# Side-chain preferences of a minibinder against a DUF4371 domain

A phenylalanine on one strand of the target, a deuterostome DUF4371 domain-containing protein, lay against two helices of the 64-residue starting minibinder. The rest of the site ran across neighbouring strands and loops, mixing hydrophobic and charged side chains. All structures and outcomes described here were computed, and none was confirmed by experiment.

Target sequence: MSENLNEQLDKDLSTCRWFSIQCDESVDSSSTAQLMVFIRMVFADFSTKEELLTLIPLRTTTRGVDIYNAIKTYPLEKLVSVTTDGAPGMVGCRVGFIAHCKNDPDFPPFLHYHLPF

Starting binder: EPPPVTPEEDAYLREGVIMIGRLSRREFRELQRLARRSRLKTIKAKFRLARRFFRLVLARIAAQ

Folding the sequences together gives this model.
Amino acid sequence: MSENLNEQLDKDLSTCRWFSIQCDESVDSSSTAQLMVFIRMVFADFSTKEELLTLIPLRTTTRGVDIYNAIKTYPLEKLVSVTTDGAPGMVGCRVGFIAHCKNDPDFPPFLHYHLPF
Amino acid sequence: EPPPVTPEEDAYLREGVIMIGRLSRREFRELQRLARRSRLKTIKAKFRLARRFFRLVLARIAAQ
């Protein structure tokens, strides 16, 4: 069961001061590309922690709303920014994902950055 | 509620999470290695290292 990972993530989210989210396309995928969604947290002592938040399979049917729905299930009140990579195969999916986040009044305000390339 | 920090410390933390959030995974791991190797002990020293590293990364990207 994955309950221990959820409990640790919940404790870290509760304890951290701020966090950001990074979306990165997997380079190590065996047969199916994956979108890796990482969270980077800063704590009051300025220590940092990165955890994998979720993996989203990238199929021809994967839409930005699917990424948005997966991410919005987490408690995101301390979210400051979201960074997406520049992978060319994901442009429409990324645009849709960010648009859904920005359009949802219950989603926290955040800064969006693009990794160069 | 988050633990109390001074407004100055909170601004450093918020700026810090924005800066580290813009790093690639490779760059973030490198920053963490530099921070551990430096054995920096104060919050301000750790923040200063992170800010310096981030500026170097931005300068490298801008030169492309």

All mutations were in the binder. Each design was built on, and compared with, the best one so far, called the baseline.

## 1. I18->Y

Binder I18, in helix 1, packed on target V80, L111 and Y113. For the I18->Y variant, predicted binding deteriorated sharply. The tyrosine lay instead against target H112 and H114, hydrogen-bonding to the latter, and binder R22 left target Y113. The ring was probably too large for the patch that isoleucine had fitted.

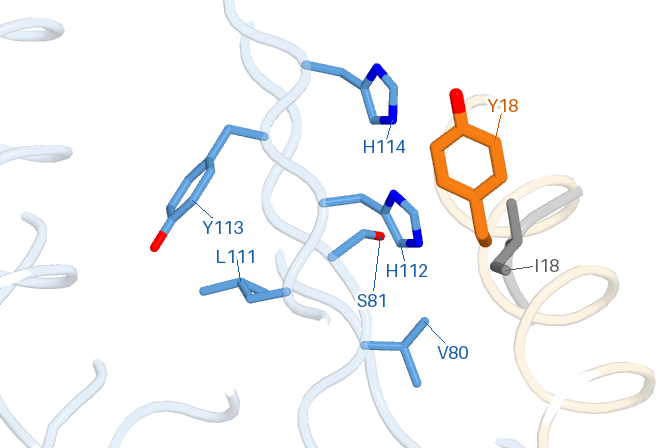
I18->Y near target V80, L111, Y113 and H114, with the old side chain gray, the new one orange and target residues blue. Throughout, dashed lines are the polar contacts of just the one model drawn; the discussion ignores those that don't recur across predictions.

## 2. F47->G

Binder F47, in helix 3, rested on target F46. The F47->G variant brought neither gain nor loss in predicted binding and was not kept. Glycine made no steady contact, while binder K46 gained a hydrogen bond to the backbone of target A44. The ring seemed dispensable, perhaps because other residues also covered target F46.

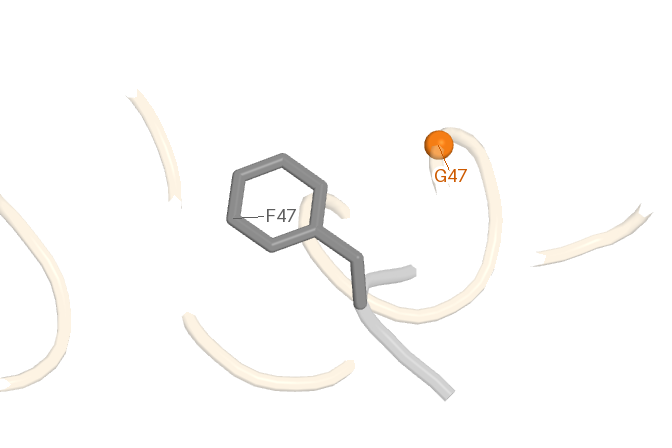
F47->G, with the old binder laid onto the new pose and no target residue close enough to draw.

## 3. G16->M + V17->A + I43->L

In helix 1, G16 had no steady contact and V17 packed on target W18, F19, V42 and V80; in helix 3, I43 touched target F46. With these mutations introduced, predicted affinity rose, and the design became the baseline.

M16 reached target V42 and F46. A17 retained target W18 and V42 and made a backbone hydrogen bond to target S20, while L43 stayed on target F46. Methionine may have added hydrophobic cover as alanine let the helix settle closer, but no mutation could be credited separately.

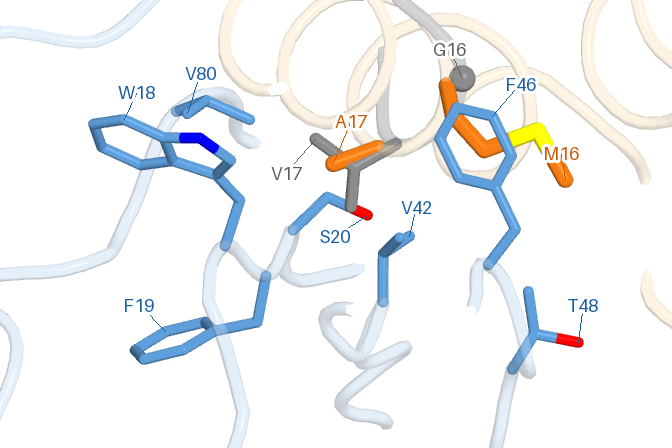
V17->A and G16->M near target W18, S20, V42 and F46.

## 4. F28->Y

Binder F28, in helix 2, packed on target R40, T48 and E50. For the F28->Y variant, binding probably weakened. Tyrosine kept the other contacts but exchanged packing on target T48 for a hydrogen bond, which may not have repaid the cost of stripping water from its hydroxyl.

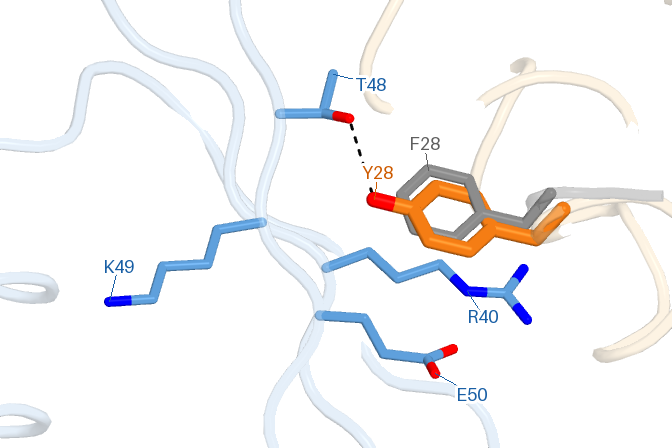
F28->Y near target R40, T48 and E50.

## 5. P3->L + F28->E + F47->Y

P3, in the N-terminal loop, had no steady contact; F28 lay on target R40, T48 and E50, and F47 on target F46. This variant was dropped, being predicted to bind worse. L3 reached target R17, Y47 only grazed target F46, and E28 brought its negative charge near target E50. Repulsion in place of aromatic packing was a plausible cause, though not an isolated one.

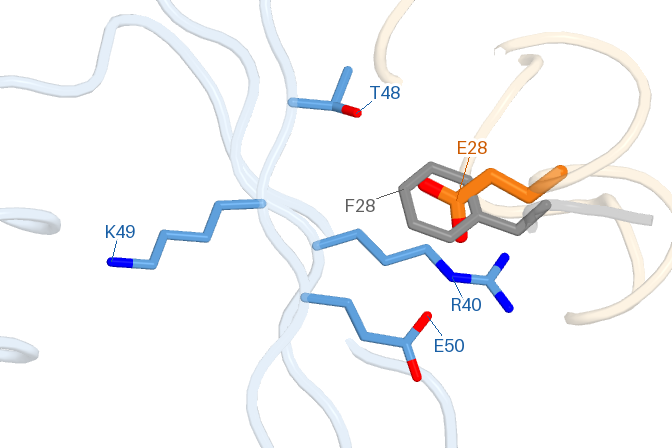
F28->E near target R40, T48 and E50.

## 6. M16->R

Binder M16 lay across target V42 and F46. With M16->R introduced, predicted affinity fell steeply. Arginine scarcely reached either residue, and binder K46 lost its hold on target D45 and F46. A charged group was presumably a poor match for this nonpolar surface.

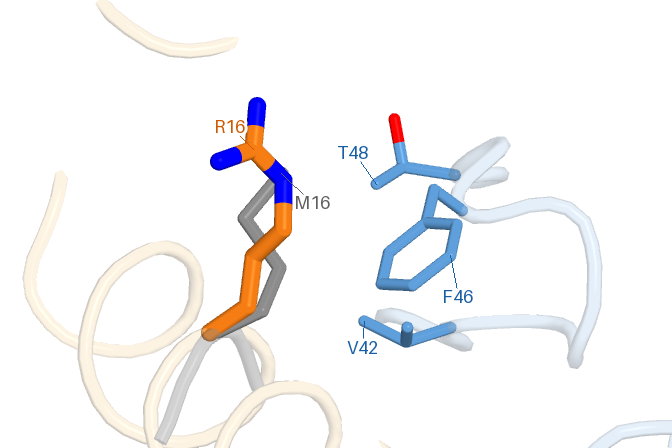
M16->R near target V42, F46 and T48.

## 7. G21->S + R25->T + K46->I

G21, in helix 1, made a backbone hydrogen bond to target T83, and R25, in helix 2, packed on target F38. K46, in helix 3, packed on target F46 and bonded to the backbone of target D45. For this variant, predicted binding deteriorated greatly. S21 added a hydrogen bond to target T83, but T25 and I46 hardly met the target. Shortening the long basic side chains may have outweighed the new bond.

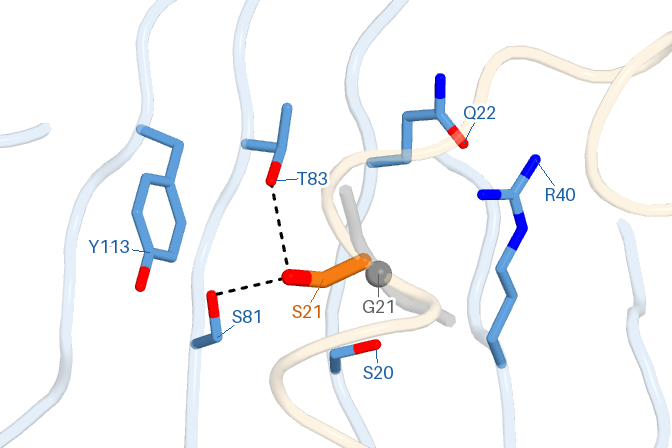
G21->S near target S20, Q22 and T83.

## 8. E9->L

Binder E9, in helix 1, had no steady target contact. The E9->L variant was predicted to bind about equally well and was set aside. Leucine packed on target F46, and binder D10 gained a backbone hydrogen bond to target W18. Further cover at this edge apparently added little.

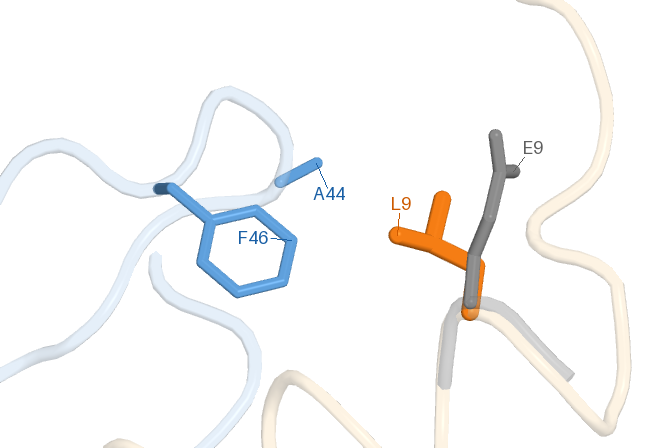
E9->L near target A44 and F46.

## 9. L13->V

Binder L13, in helix 1, packed on target R17, V42, A44 and F46. With L13->V introduced, predicted affinity held steady, and leucine was retained. Valine gave up target A44 but touched target W18, suggesting that a smaller aliphatic residue could serve much the same purpose.

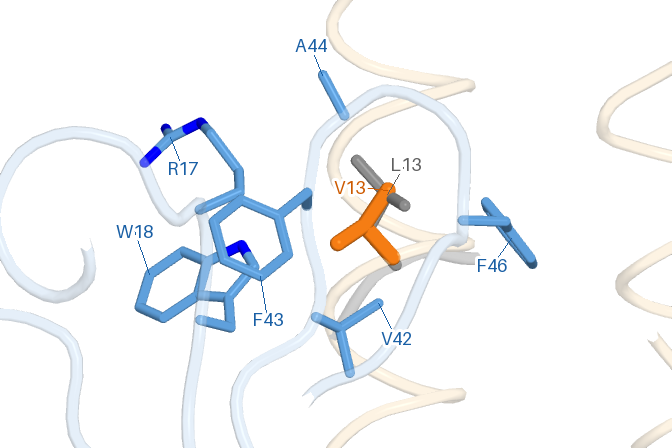
L13->V near target R17, W18, V42 and F46.

## 10. R14->K

Binder R14, in helix 1, lay on target W18 and V80. For the R14->K variant, binding probably persisted unchanged, and the baseline stood. Lysine kept the same partners, as would be expected if the hydrocarbon stem mattered more than the particular basic tip.

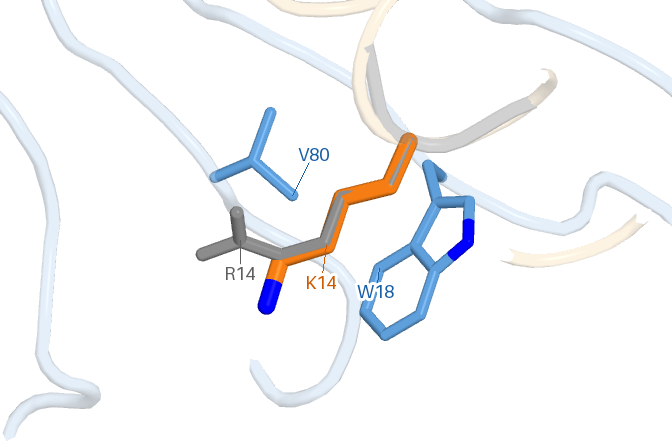
R14->K near target W18 and V80.

## 11. P2->M + Q32->L + L43->Q

P2, in the N-terminal loop, brushed target A44; Q32, in helix 2, hydrogen-bonded to target T48; and L43 packed on target F46. This variant was discarded for weaker predicted binding. M2 reached target F43, A44 and D45, and Q43 stayed on target F46, but L32 could not replace the hydrogen bonds. Binder F28 also left target T48, and binder K46 left target D45 and F46. These losses plausibly exceeded the gain at the terminus.

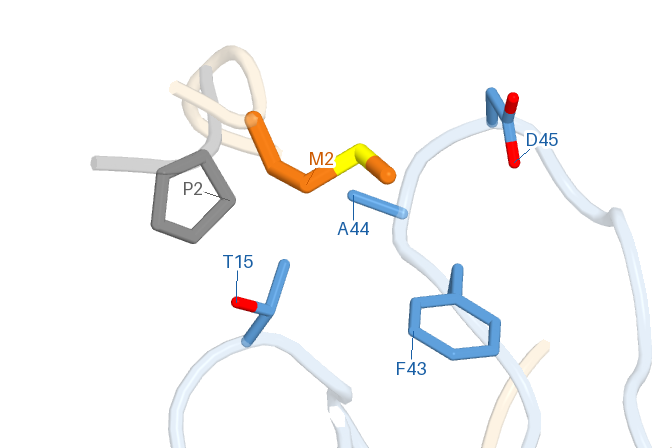
P2->M near target F43, A44 and D45.

## 12. D10->N + L13->Y + L23->Q

D10, in helix 1, formed a salt bridge with target R17 and bonded to target W18. L13 packed on target R17, V42, A44 and F46, and loop residue L23 made a backbone hydrogen bond to target R40. With these mutations introduced, predicted affinity dropped sharply. N10 kept target W18 but lost the salt bridge, Y13 left target V42 and bonded to the backbone of target A44, and Q23 added a backbone bond to target Q22. Lost charge pairing and disturbed packing could both have contributed.

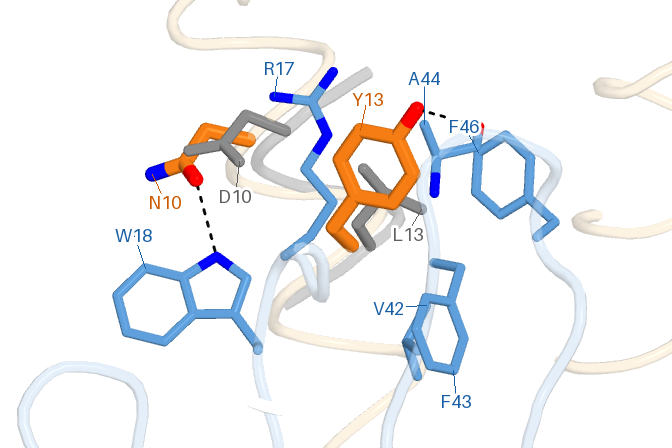
L13->Y and D10->N near target R17, W18, V42 and A44.

## 13. L13->W + G21->M + L23->D

L13 sat among target R17, V42, A44 and F46, while the backbones of G21 and L23 bonded to target T83 and R40, respectively. For this variant, predicted binding was far poorer. No reliable arrangement of the complex emerged, so crowding by the larger residues at binder positions 13 and 21 remained a conjecture.

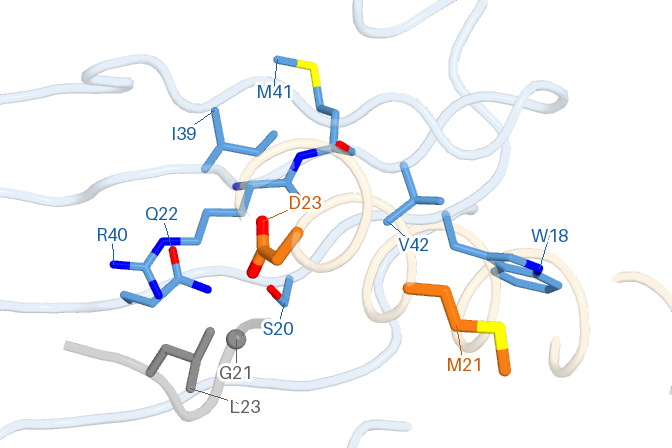
G21->M and L23->D near target S20, Q22 and R40, with the variant laid onto the earlier design's pose.

## 14. Y12->D

Binder Y12, in helix 1, only skimmed target F46. The Y12->D variant was predicted to bind better and became the baseline. Aspartate packed on target F46, and binder D10 gained a backbone hydrogen bond to target W18. That bond had appeared without benefit in design 8, and aspartate is no obvious partner for a phenyl ring, so the contacts did not readily explain the gain.

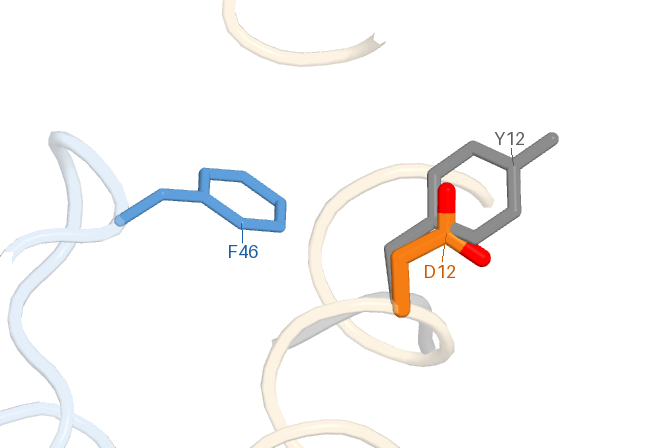
Y12->D beside target F46.

## 15. L13->K

Binder L13 still packed on target R17, V42, A44 and F46. With L13->K introduced, predicted affinity fell. Lysine kept these partners and bonded to the backbone of target A44, although binder I20 lost target V42. A positive charge was probably unwelcome among nonpolar residues and close to target R17.

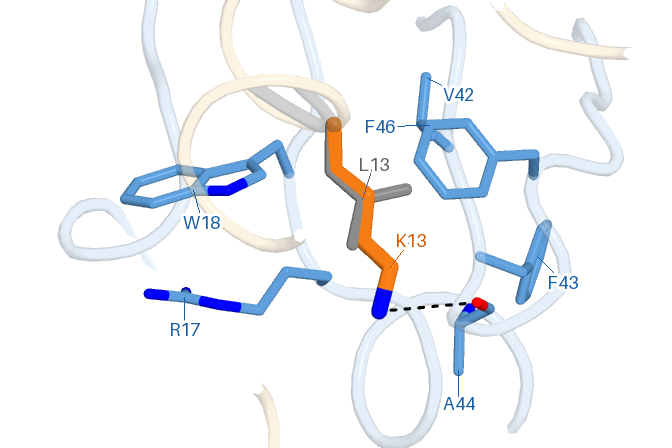
L13->K near target R17, V42, A44 and F46.

## 16. A17->K + R22->Q + F28->Y

A17 lay against target W18, S20 and V42; R22, in helix 1, packed on target Y113; and F28 rested on target R40, T48 and E50. For this variant, predicted binding deteriorated severely, and the binder could not be placed with confidence. F28->Y had already been unfavorable alone, and lysine may not have fitted the space alanine occupied.

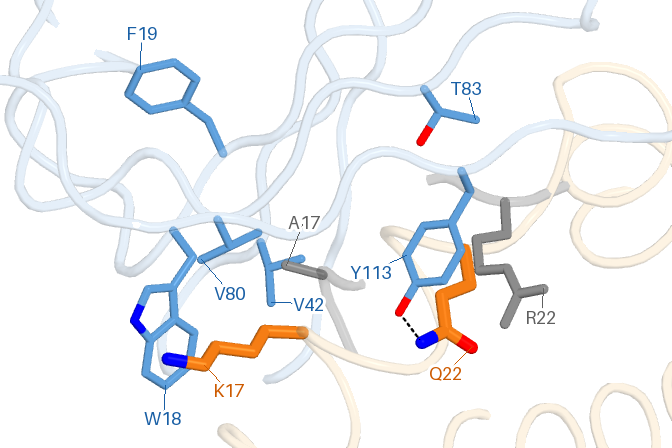
A17->K and R22->Q near target W18, V42 and Y113.

## What the target favored

The best design overall was design 14, carrying Y12->D + G16->M + V17->A + I43->L. It was predicted to bind far better than the starting binder, with a confidently modelled interface.

Final binder: EPPPVTPEEDADLREMAIMIGRLSRREFRELQRLARRSRLKTLKAKFRLARRFFRLVLARIAAQ

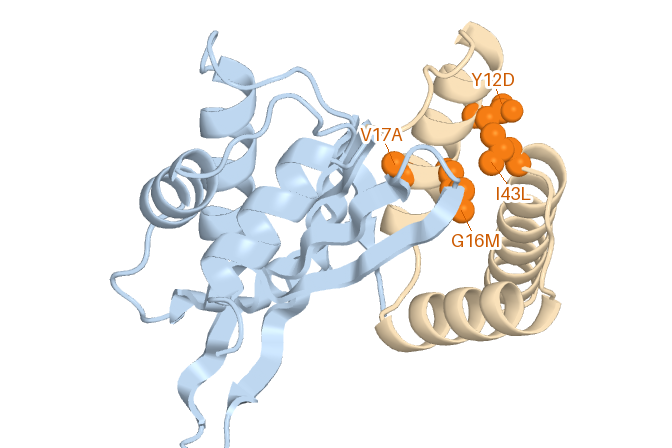
The final complex, with the target pale blue, the binder pale orange and side chains that differ from the start as orange spheres.

Helix 1 carried much of the interface. The predictions favored leucine or valine at binder position 13 and methionine over arginine at 16, both facing target V42 and F46. They also favored isoleucine over tyrosine at 18, against target V80, L111 and Y113, and aspartate over tyrosine at 12. In helix 2, phenylalanine was preferred to tyrosine at 28. Either arginine or lysine served at 14, while positions 9 and 47 tolerated the single changes tried.

On the weaker evidence of combined mutations, the predictions favored small residues at binder positions 17 and 21, and keeping binder D10 for target R17, R25 for target F38 and E50, Q32 for target T48, and K46 for target D45 and F46. They argued against positive charge at 13 or 16, acid near target E50, bulky rings at 13 or 18, and giving up nonpolar packing for an extra hydrogen bond.